The target is a helix-turn-helix domain-containing protein from Nitrospirota.

Target sequence: MGTAPKSELMTVAETCRYLKITPRTLYRYLRSRQIPAFKLGKEWRFVRSDLEQWIRDRTRSAVSSSTE

Starting antibody Fv, numbered sequentially along each chain: VH: QVQLVQSGAEVKKPGASVKVSCKASGYTFAFQFMHWVRQAPGQGLEWMGYIFPRNGDTKYNEKFKGKATMTSDTSASTAYMELSSLRSDDTAVYYCARVNFIYPGFHYWGQGTTVTVSS VL: DIVMTQSPSTLSASVGDRVTITCKASQSVEDDLAWYQQKPGKAPKLLISDASTLQSGVPSRFSGSGSGTEFTLTISSLQPDDFATYFCQQDYSDPWTFGQGTKLEIK

A model of the two together, with the target as the first chain:
């Protein structure tokens, strides 16, 4: 398999740095199924474009009373 | 506004199957897990599992493996749950539910679909 | 599976009372506990997440506390609108599980 362009496929550590959150916070998001992610074997992986959309949706939710 | 609108009530005979739908609006359907929760008459709530529409990944509560099949159609922003080989103890209200972006917990629920299985 | 046990099963109280509902987990769920209110014929409503975080739009008379295996939902001054069934739920470990419910009846 080829690599995704520049950080498209992200690990837990990379995602924590990208979102500026602790691993504890990210694992809470994972347990609660709040964040788009999938498992590759036993490891969590994140798609950068999915996270960018997730961030946009959270930004809209923080402004709107009933939408996310 | 986030909305989850479920299909209508169903009455079925034992041995039949039923497919409940949950149409979502107000958010990016593909990037959010959709959960299913059932409530039998006079009983509490049971988590059945989820589907992640982006890639179709599912996780089932072991109690419902072989009974429930969860699918989705991202072009229609709709999640489905099919129950097979219905028995009278499958009689329940079935909810679709979604977690909030900011806090855990099921903040958004469908209105529920009553499935009644009777001879 | 983590078993969630609520007590009491039914609670009768008067408007203005302070009421407390208890939820006990069969093993530690840390703080990963939610409380829901459900009225007849309606879907549950999320009141509290992560044991103590009050959800937007929920009256401040509702509060949650506890961690590990024991949790409480408290209504500081019971109102007529609070007549409902209350459920706790853990999302610490698959399968996610709910308590059996506590029916709160207004005298």
């Amino acid at each position: 398999m080829g690599t995704a362009p520049k950080s498209e496929l992200m690990t837990v550590a990379e995602t924590c740095r990208y979102l500026k959150i602790t691993p504890r916070t990210l694992y809470r998001y994972l347990r609660s199924r709040q964040i788009p992610a999938f498992k590759l074997g036993k490891e969590w992986r994140f798609v950068r474009s999915d996270l960018e959309q997730w961030i946009r949706d959270r930004t809209r939710s923080a402004v709107s009373s009933s939408t996310e | 506004q986030v909305q989850l609108v479920q299909s209508g009530a169903e009455v079925k005979k034992p041995g039949a199957s039923v497919k409940v739908s949950c149409k979502a609006s107000g958010y990016t359907f593909a990037f959010q897990f959709m959960h299913w929760v059932r409530q039998a008459p006079g009983q509490g709530l049971e988590w059945m599992g989820y589907i992640f529409p982006r890639n179709g990944d599912t996780k089932y509560n072991e109690k419902f493996k072989g009974k429930a099949t969860m699918t989705s159609d991202t072009s229609a922003s709709t999640a489905y749950m099919e129950l097979s080989s219905l028995r009278s103890d499958d009689t329940a209200v079935y909810y679709c539910a979604r977690v909030n972006f900011i806090y855990p917990g099921f903040h958004y629920w469908g209105q529920g679909t009553t499935v009644t299985v009777s001879s | 599976d983590i078993v969630m046990t609520q007590s009491p099963s039914t609670l009768s109280a008067s408007v203005g009372d302070r009421v407390t509902i208890t939820c006990k987990a069969s093993q530690s769920v840390e703080d990963d506990l939610a409380w829901y209110q459900q009225k007849p014929g309606k879907a549950p409503k999320l009141l509290i997440s992560d044991a103590s975080t009050l959800q937007s739009g929920v009256p401040s008379r509702f509060s949650g506390s506890g961690s590990g295996t024991e949790f409480t939902l408290t209504i500081s001054s019971l109102q007529p609108d609070d007549f409902a069934t209350y459920f706790c739920q853990q999302d610490y470990s698959d399968p996610w599980t709910f308590g059996q419910g506590t029916k709160l009846e207004i005298k």

Every structure and outcome described here comes from prediction, and none from measurement.

The first variant combines heavy D57G and heavy Y103H. Both original residues are peripheral, with heavy D57 grazing target F38 and heavy Y103 grazing target Q34. The pair ranks worse than the starting design. The calculation cannot place this variant reliably on the target, and such faint original contacts do not explain the loss or show which substitution is responsible.

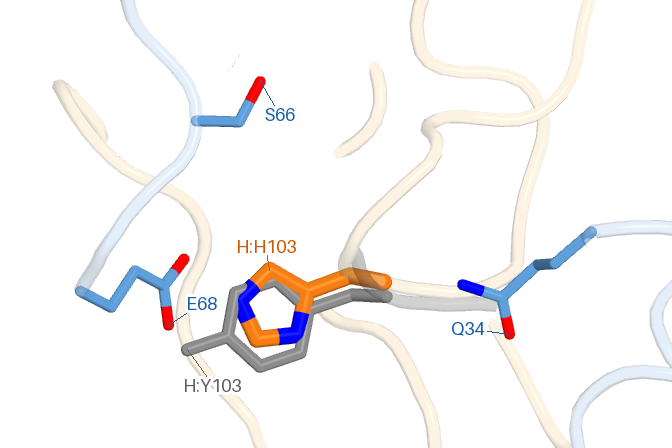
Heavy Y103H near target Q34, S66 and E68, with the old side chain in gray, the new one in orange and target residues in blue. Throughout, dashed lines are the polar contacts of just the one model drawn; the text follows the consensus of the predictions, so the two can differ.

Next come heavy R54K and light D32E, both of which preserve charge. Heavy R54 forms a salt bridge with target D50, while light D32 bridges to target R28 and R31. The calculation disfavors this variant and finds no dependable binding arrangement. Salt bridges depend on reach and geometry, so the same charge on a differently shaped side chain may be insufficient at one or both sites.

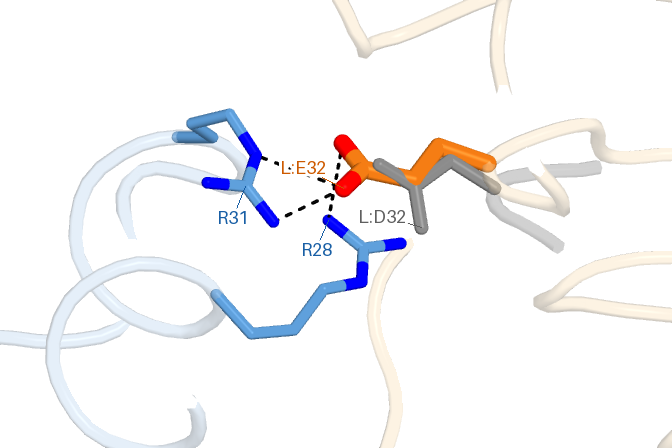
Light D32E beside target R28 and R31.

Light D91S, made alone, replaces an aspartate that pairs with target R28. It ranks worse than the starting design, and its position on the target is uncertain. Serine is shorter and uncharged, so the lost salt bridge is the likely cause, even though light D32 and D50 also engage that arginine.

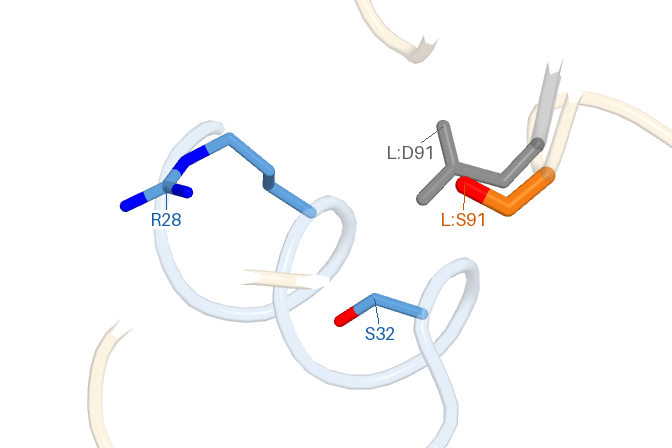
Light D91S with target R28 and S32.

Heavy T28I is paired with heavy Y103R. The threonine hydrogen-bonds to target D57, and the tyrosine only brushes target Q34. This variant ranks far worse, with no trustworthy model of the complex. Isoleucine has no hydroxyl to offer the aspartate, which is a plausible cost, but this pair alone cannot separate the two substitutions.

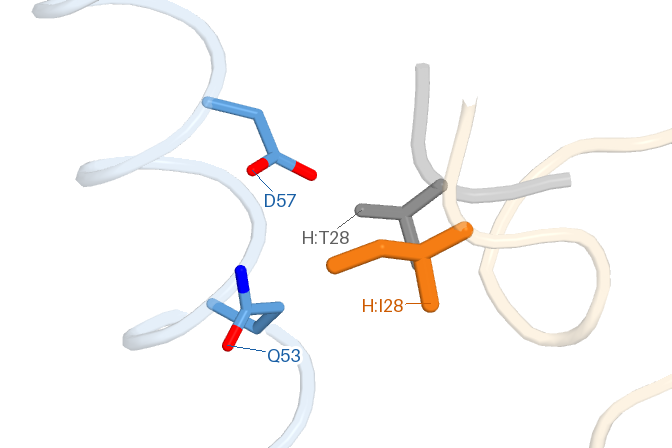
Heavy T28I next to target Q53 and D57.

Another variant of the starting design carries heavy F31D and light D94N. Heavy F31 rests against target D50 and Q53, and light D94 forms a salt bridge with target R33. The result is strongly disfavored, and no reliable placement emerges. Either change could be to blame: one puts a negative charge near target D50, and the other removes the charge facing target R33.

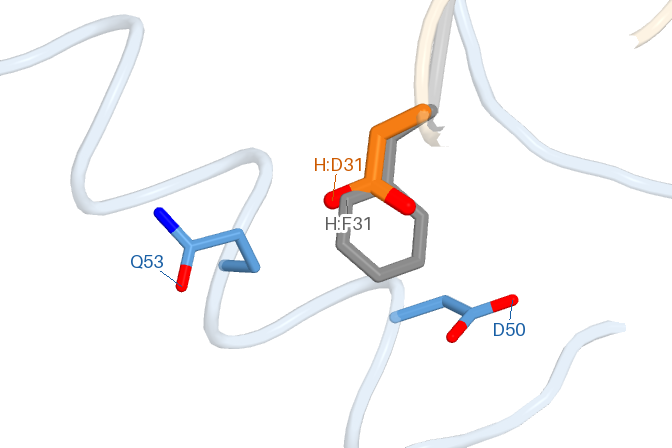
Heavy F31D, laid onto the earlier design's pose, with target D50 and Q53.

Heavy Q32N shortens a CDR-H1 side chain that lightly touches target Q34 and W54. It ranks better and becomes the best design so far. The asparagine has no consistent target contact, but heavy F31 now reaches target P36 and heavy I102 reaches target S61, while heavy V99 leaves target Q34. The benefit seems indirect, perhaps because a shorter side chain lets the neighboring loops settle differently.

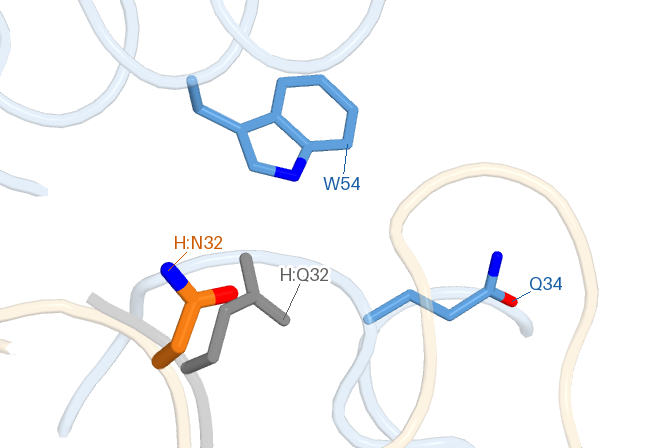
Heavy Q32N with target Q34 and W54.

With heavy N32 carried forward, the next variant adds heavy F33W and heavy H107R. Heavy F33 lies against target R33, whereas heavy H107 has no regular partner. The combination ranks worse. Tryptophan extends to target I35 and P36, and the new arginine skims target E68, but heavy F101 trades its packing against target W54 and R58 for target S61. The larger ring may shift the interface at the expense of CDR-H3, although the arginine could also contribute.

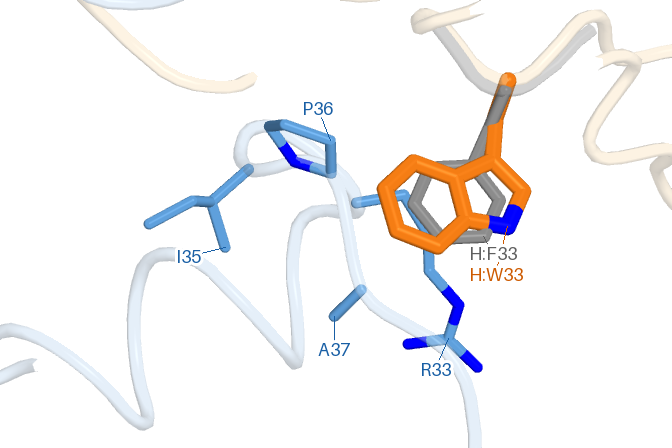
Heavy F33W among target R33, I35, P36 and A37.

Heavy T28D changes only the threonine that hydrogen-bonds to target D57. The calculation disfavors it. The new aspartate makes no lasting contact, heavy F31 loses target Q53, and heavy F101 loses its backbone hydrogen bond to target Q34. Like isoleucine earlier, a charged aspartate cannot donate the side-chain hydrogen bond, which suggests that the hydroxyl matters. It may also be repelled by target D57.

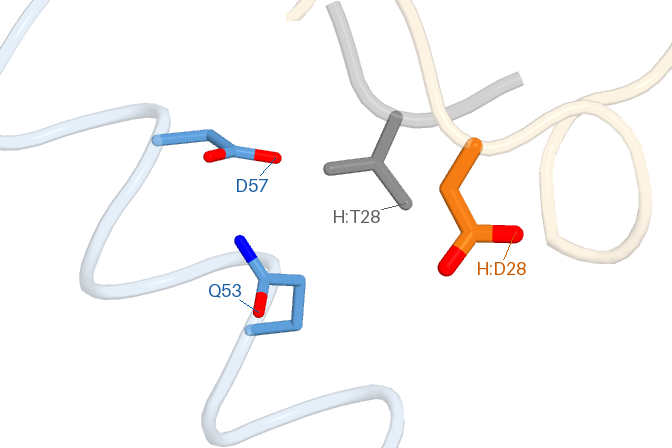
Heavy T28D next to target Q53 and D57.

Heavy N100M and heavy Y103T alter two CDR-H3 residues, each in marginal contact with target Q34. Together they rank worse than the best design so far. The modelled complex is too uncertain for contacts to explain why, though a change in the loop's preferred shape is possible.

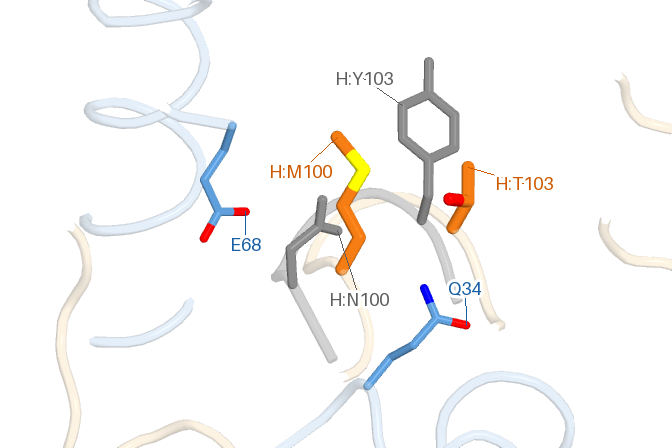
Heavy N100M and Y103T with target Q34 and E68.

Light S93E introduces a negative charge at a CDR-L3 position with no stable target contact. The ranking is essentially unchanged, and the substitution is not kept. The glutamate finds no partner either, although heavy N100 now meets target E68. An extra acid in this loop apparently offers little unless it reaches one of the target's arginines.

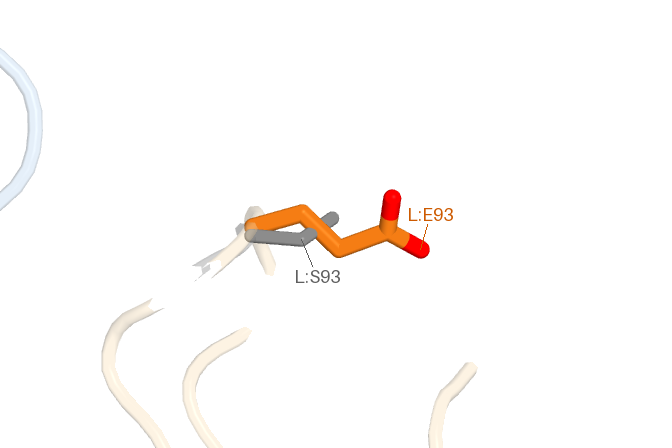
Light S93E, with no target residue close enough to be drawn.

Heavy F31L and heavy F101Y are made together. Heavy F31 sits against target P36, D50, Q53 and W54. Heavy F101 lies along target W54, D57 and R58 and makes backbone hydrogen bonds to target Q34 and R58. This variant ranks far better, and both substitutions are carried forward. Leucine keeps the old contacts except target W54. Tyrosine keeps those of its predecessor, reaches target S61 and hydrogen-bonds to target D57, while heavy I102 moves from target S61 to R58. A ring with a polar tip plausibly suits this partly charged helix surface, but the smaller leucine may matter too.

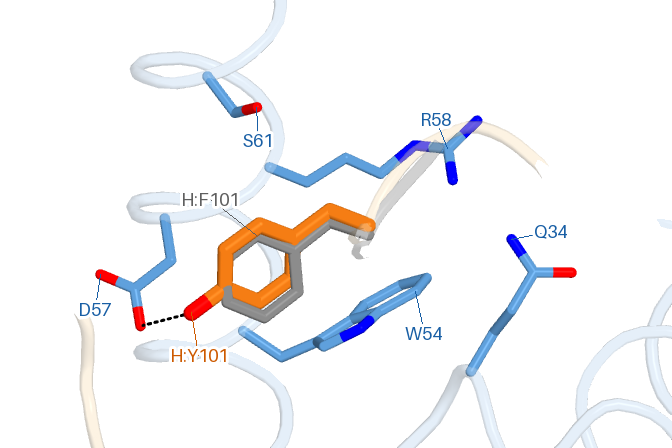
Heavy F101Y with target Q34, W54, D57, R58 and S61.

Heavy I102G removes a side chain that nestles against target R58 and A62, at a residue whose backbone bonds to target Q34. The calculation strongly disfavors it. Glycine retains that bond but loses the packing, and heavy Y101 loses its backbone bonds to target Q34 and R58, although heavy Y103 gains one to target Q34. Isoleucine probably supplies both nonpolar contact and a restraint on loop shape that flexible glycine cannot.

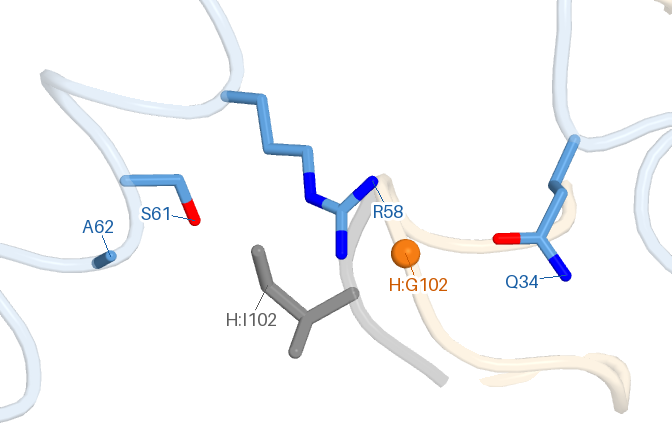
Heavy I102G with target Q34, R58, S61 and A62.

Heavy F33T and heavy Y101K each replace an aromatic ring. The first ring leans on target R33, and the second spans target W54, D57, R58 and S61. The variant ranks worse. Threonine scarcely reaches target R33. Lysine preserves the backbone bonds and picks up target E68, but gives up packing with target R58 and S61 and the hydrogen bond to target D57. The new contacts seem not to make up for the broad surface of one or both rings.

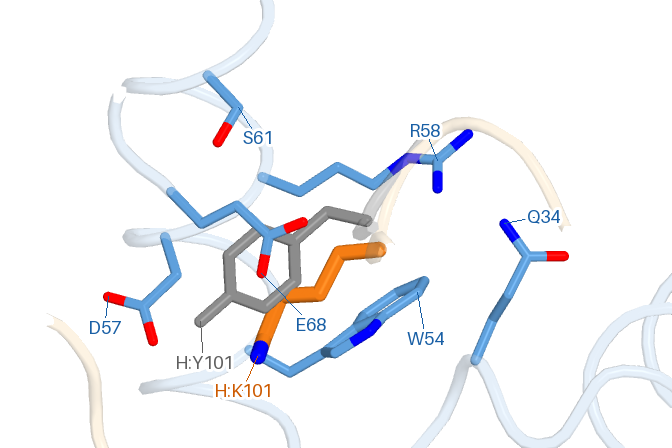
Heavy Y101K with target Q34, W54, D57, R58, S61 and E68.

Heavy Y103R now appears alone, replacing the tyrosine at the edge of target Q34. It ranks about level with the best design so far and is not retained. Arginine touches that glutamine just as faintly, while heavy N100 and I102 gain contact with target E68. This tolerance points toward heavy T28I as the trouble in the earlier pair, though the surrounding design has since changed.

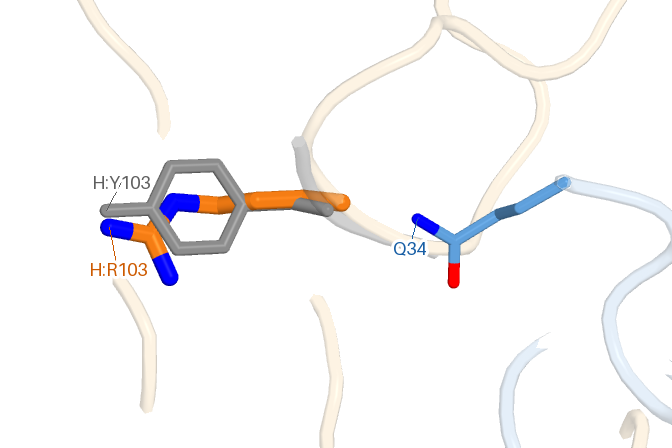
Heavy Y103R near target Q34.

Heavy F33Y and heavy F52Y add hydroxyls to rings that contact target R33 and P36, respectively. The calculation shows no real preference, so both phenylalanines stay. The tyrosines maintain the packing, heavy Y33 hydrogen-bonds to the backbone of target A37, and heavy P104 gains contact with target Q34. An added hydrogen bond may only repay the cost of taking polar groups out of water.

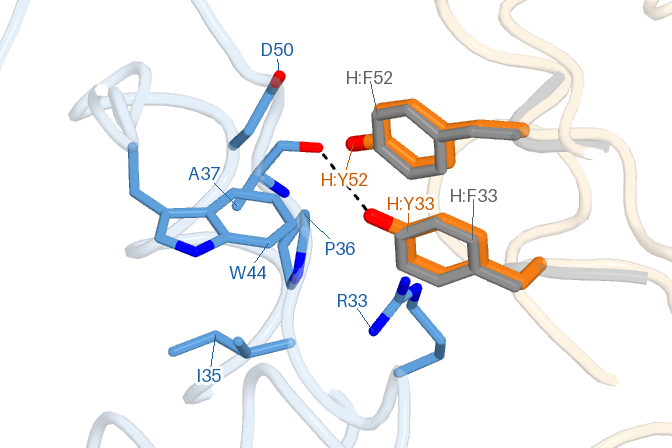
Heavy F33Y and F52Y with target R33, I35, P36, A37, W44 and D50.

Heavy N100G is combined with light Y92Q. Heavy N100 makes glancing contact with target Q34, as light Y92 does with target R31. This variant is favored, and both substitutions are kept. Light Q92 hydrogen-bonds to target R31, and light E30 gains a salt bridge to the same arginine. Heavy G100 remains marginal, heavy P104 settles against target Q34, and heavy Y101 loses its hydrogen bond to target D57. Fuller engagement of target R31 is a reasonable explanation, but glycine may also ease the bend of CDR-H3.

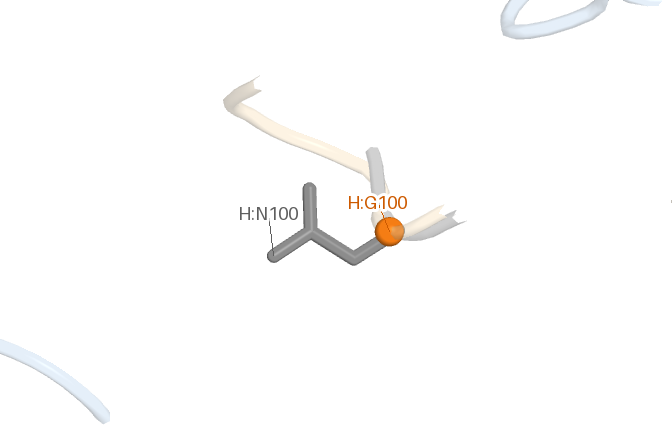
Heavy N100G, with no target residue near enough to appear.

The best design overall carries heavy F31L, Q32N, N100G and F101Y together with light Y92Q. It ranks far better than the start, and its interface is predicted with confidence.

Final design: VH: QVQLVQSGAEVKKPGASVKVSCKASGYTFALNFMHWVRQAPGQGLEWMGYIFPRNGDTKYNEKFKGKATMTSDTSASTAYMELSSLRSDDTAVYYCARVGYIYPGFHYWGQGTTVTVSS VL: DIVMTQSPSTLSASVGDRVTITCKASQSVEDDLAWYQQKPGKAPKLLISDASTLQSGVPSRFSGSGSGTEFTLTISSLQPDDFATYFCQQDQSDPWTFGQGTKLEIK

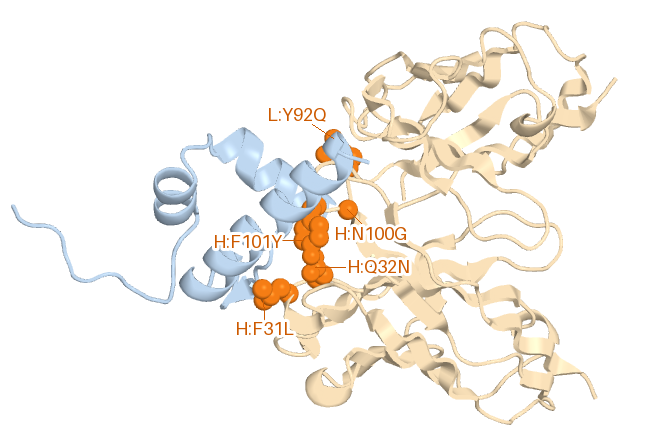
The whole final complex, with the target in pale blue, the binder in pale orange and side chains that differ from the start as orange spheres.

Against this target, the predictions favor a light chain that meets the target's arginines with well-placed acidic and polar groups. Light D32, D50 and D91 surround target R28, and light E30, D32 and Q92 engage target R31. Light D94 pairs with target R33, which also lies against light W96 and heavy F33, H35 and Y50. Phenylalanine and tyrosine appear about equally acceptable at heavy 33 and 52.

Along the target helix bearing D57 and R58, the predictions favor an aromatic residue at heavy 101 and a hydrophobic one at heavy 102, both making backbone bonds to target Q34. The hydrogen bond from heavy Y101 to target D57 appears dispensable, since the final design lacks it. The favored arrangement also has a hydroxyl at heavy 28 for target D57, leucine at heavy 31, arginine at heavy 54 for target D50, and compact residues at heavy 32 and 100.

The clearest changes to avoid are glycine at heavy 102, an acid at heavy 28 and loss of the acid at light 91. Paired substitutions argue less firmly against an acid at heavy 31, lysine at heavy 101, a much larger or smaller residue at heavy 33, and reshaping established salt bridges even when their charges are preserved.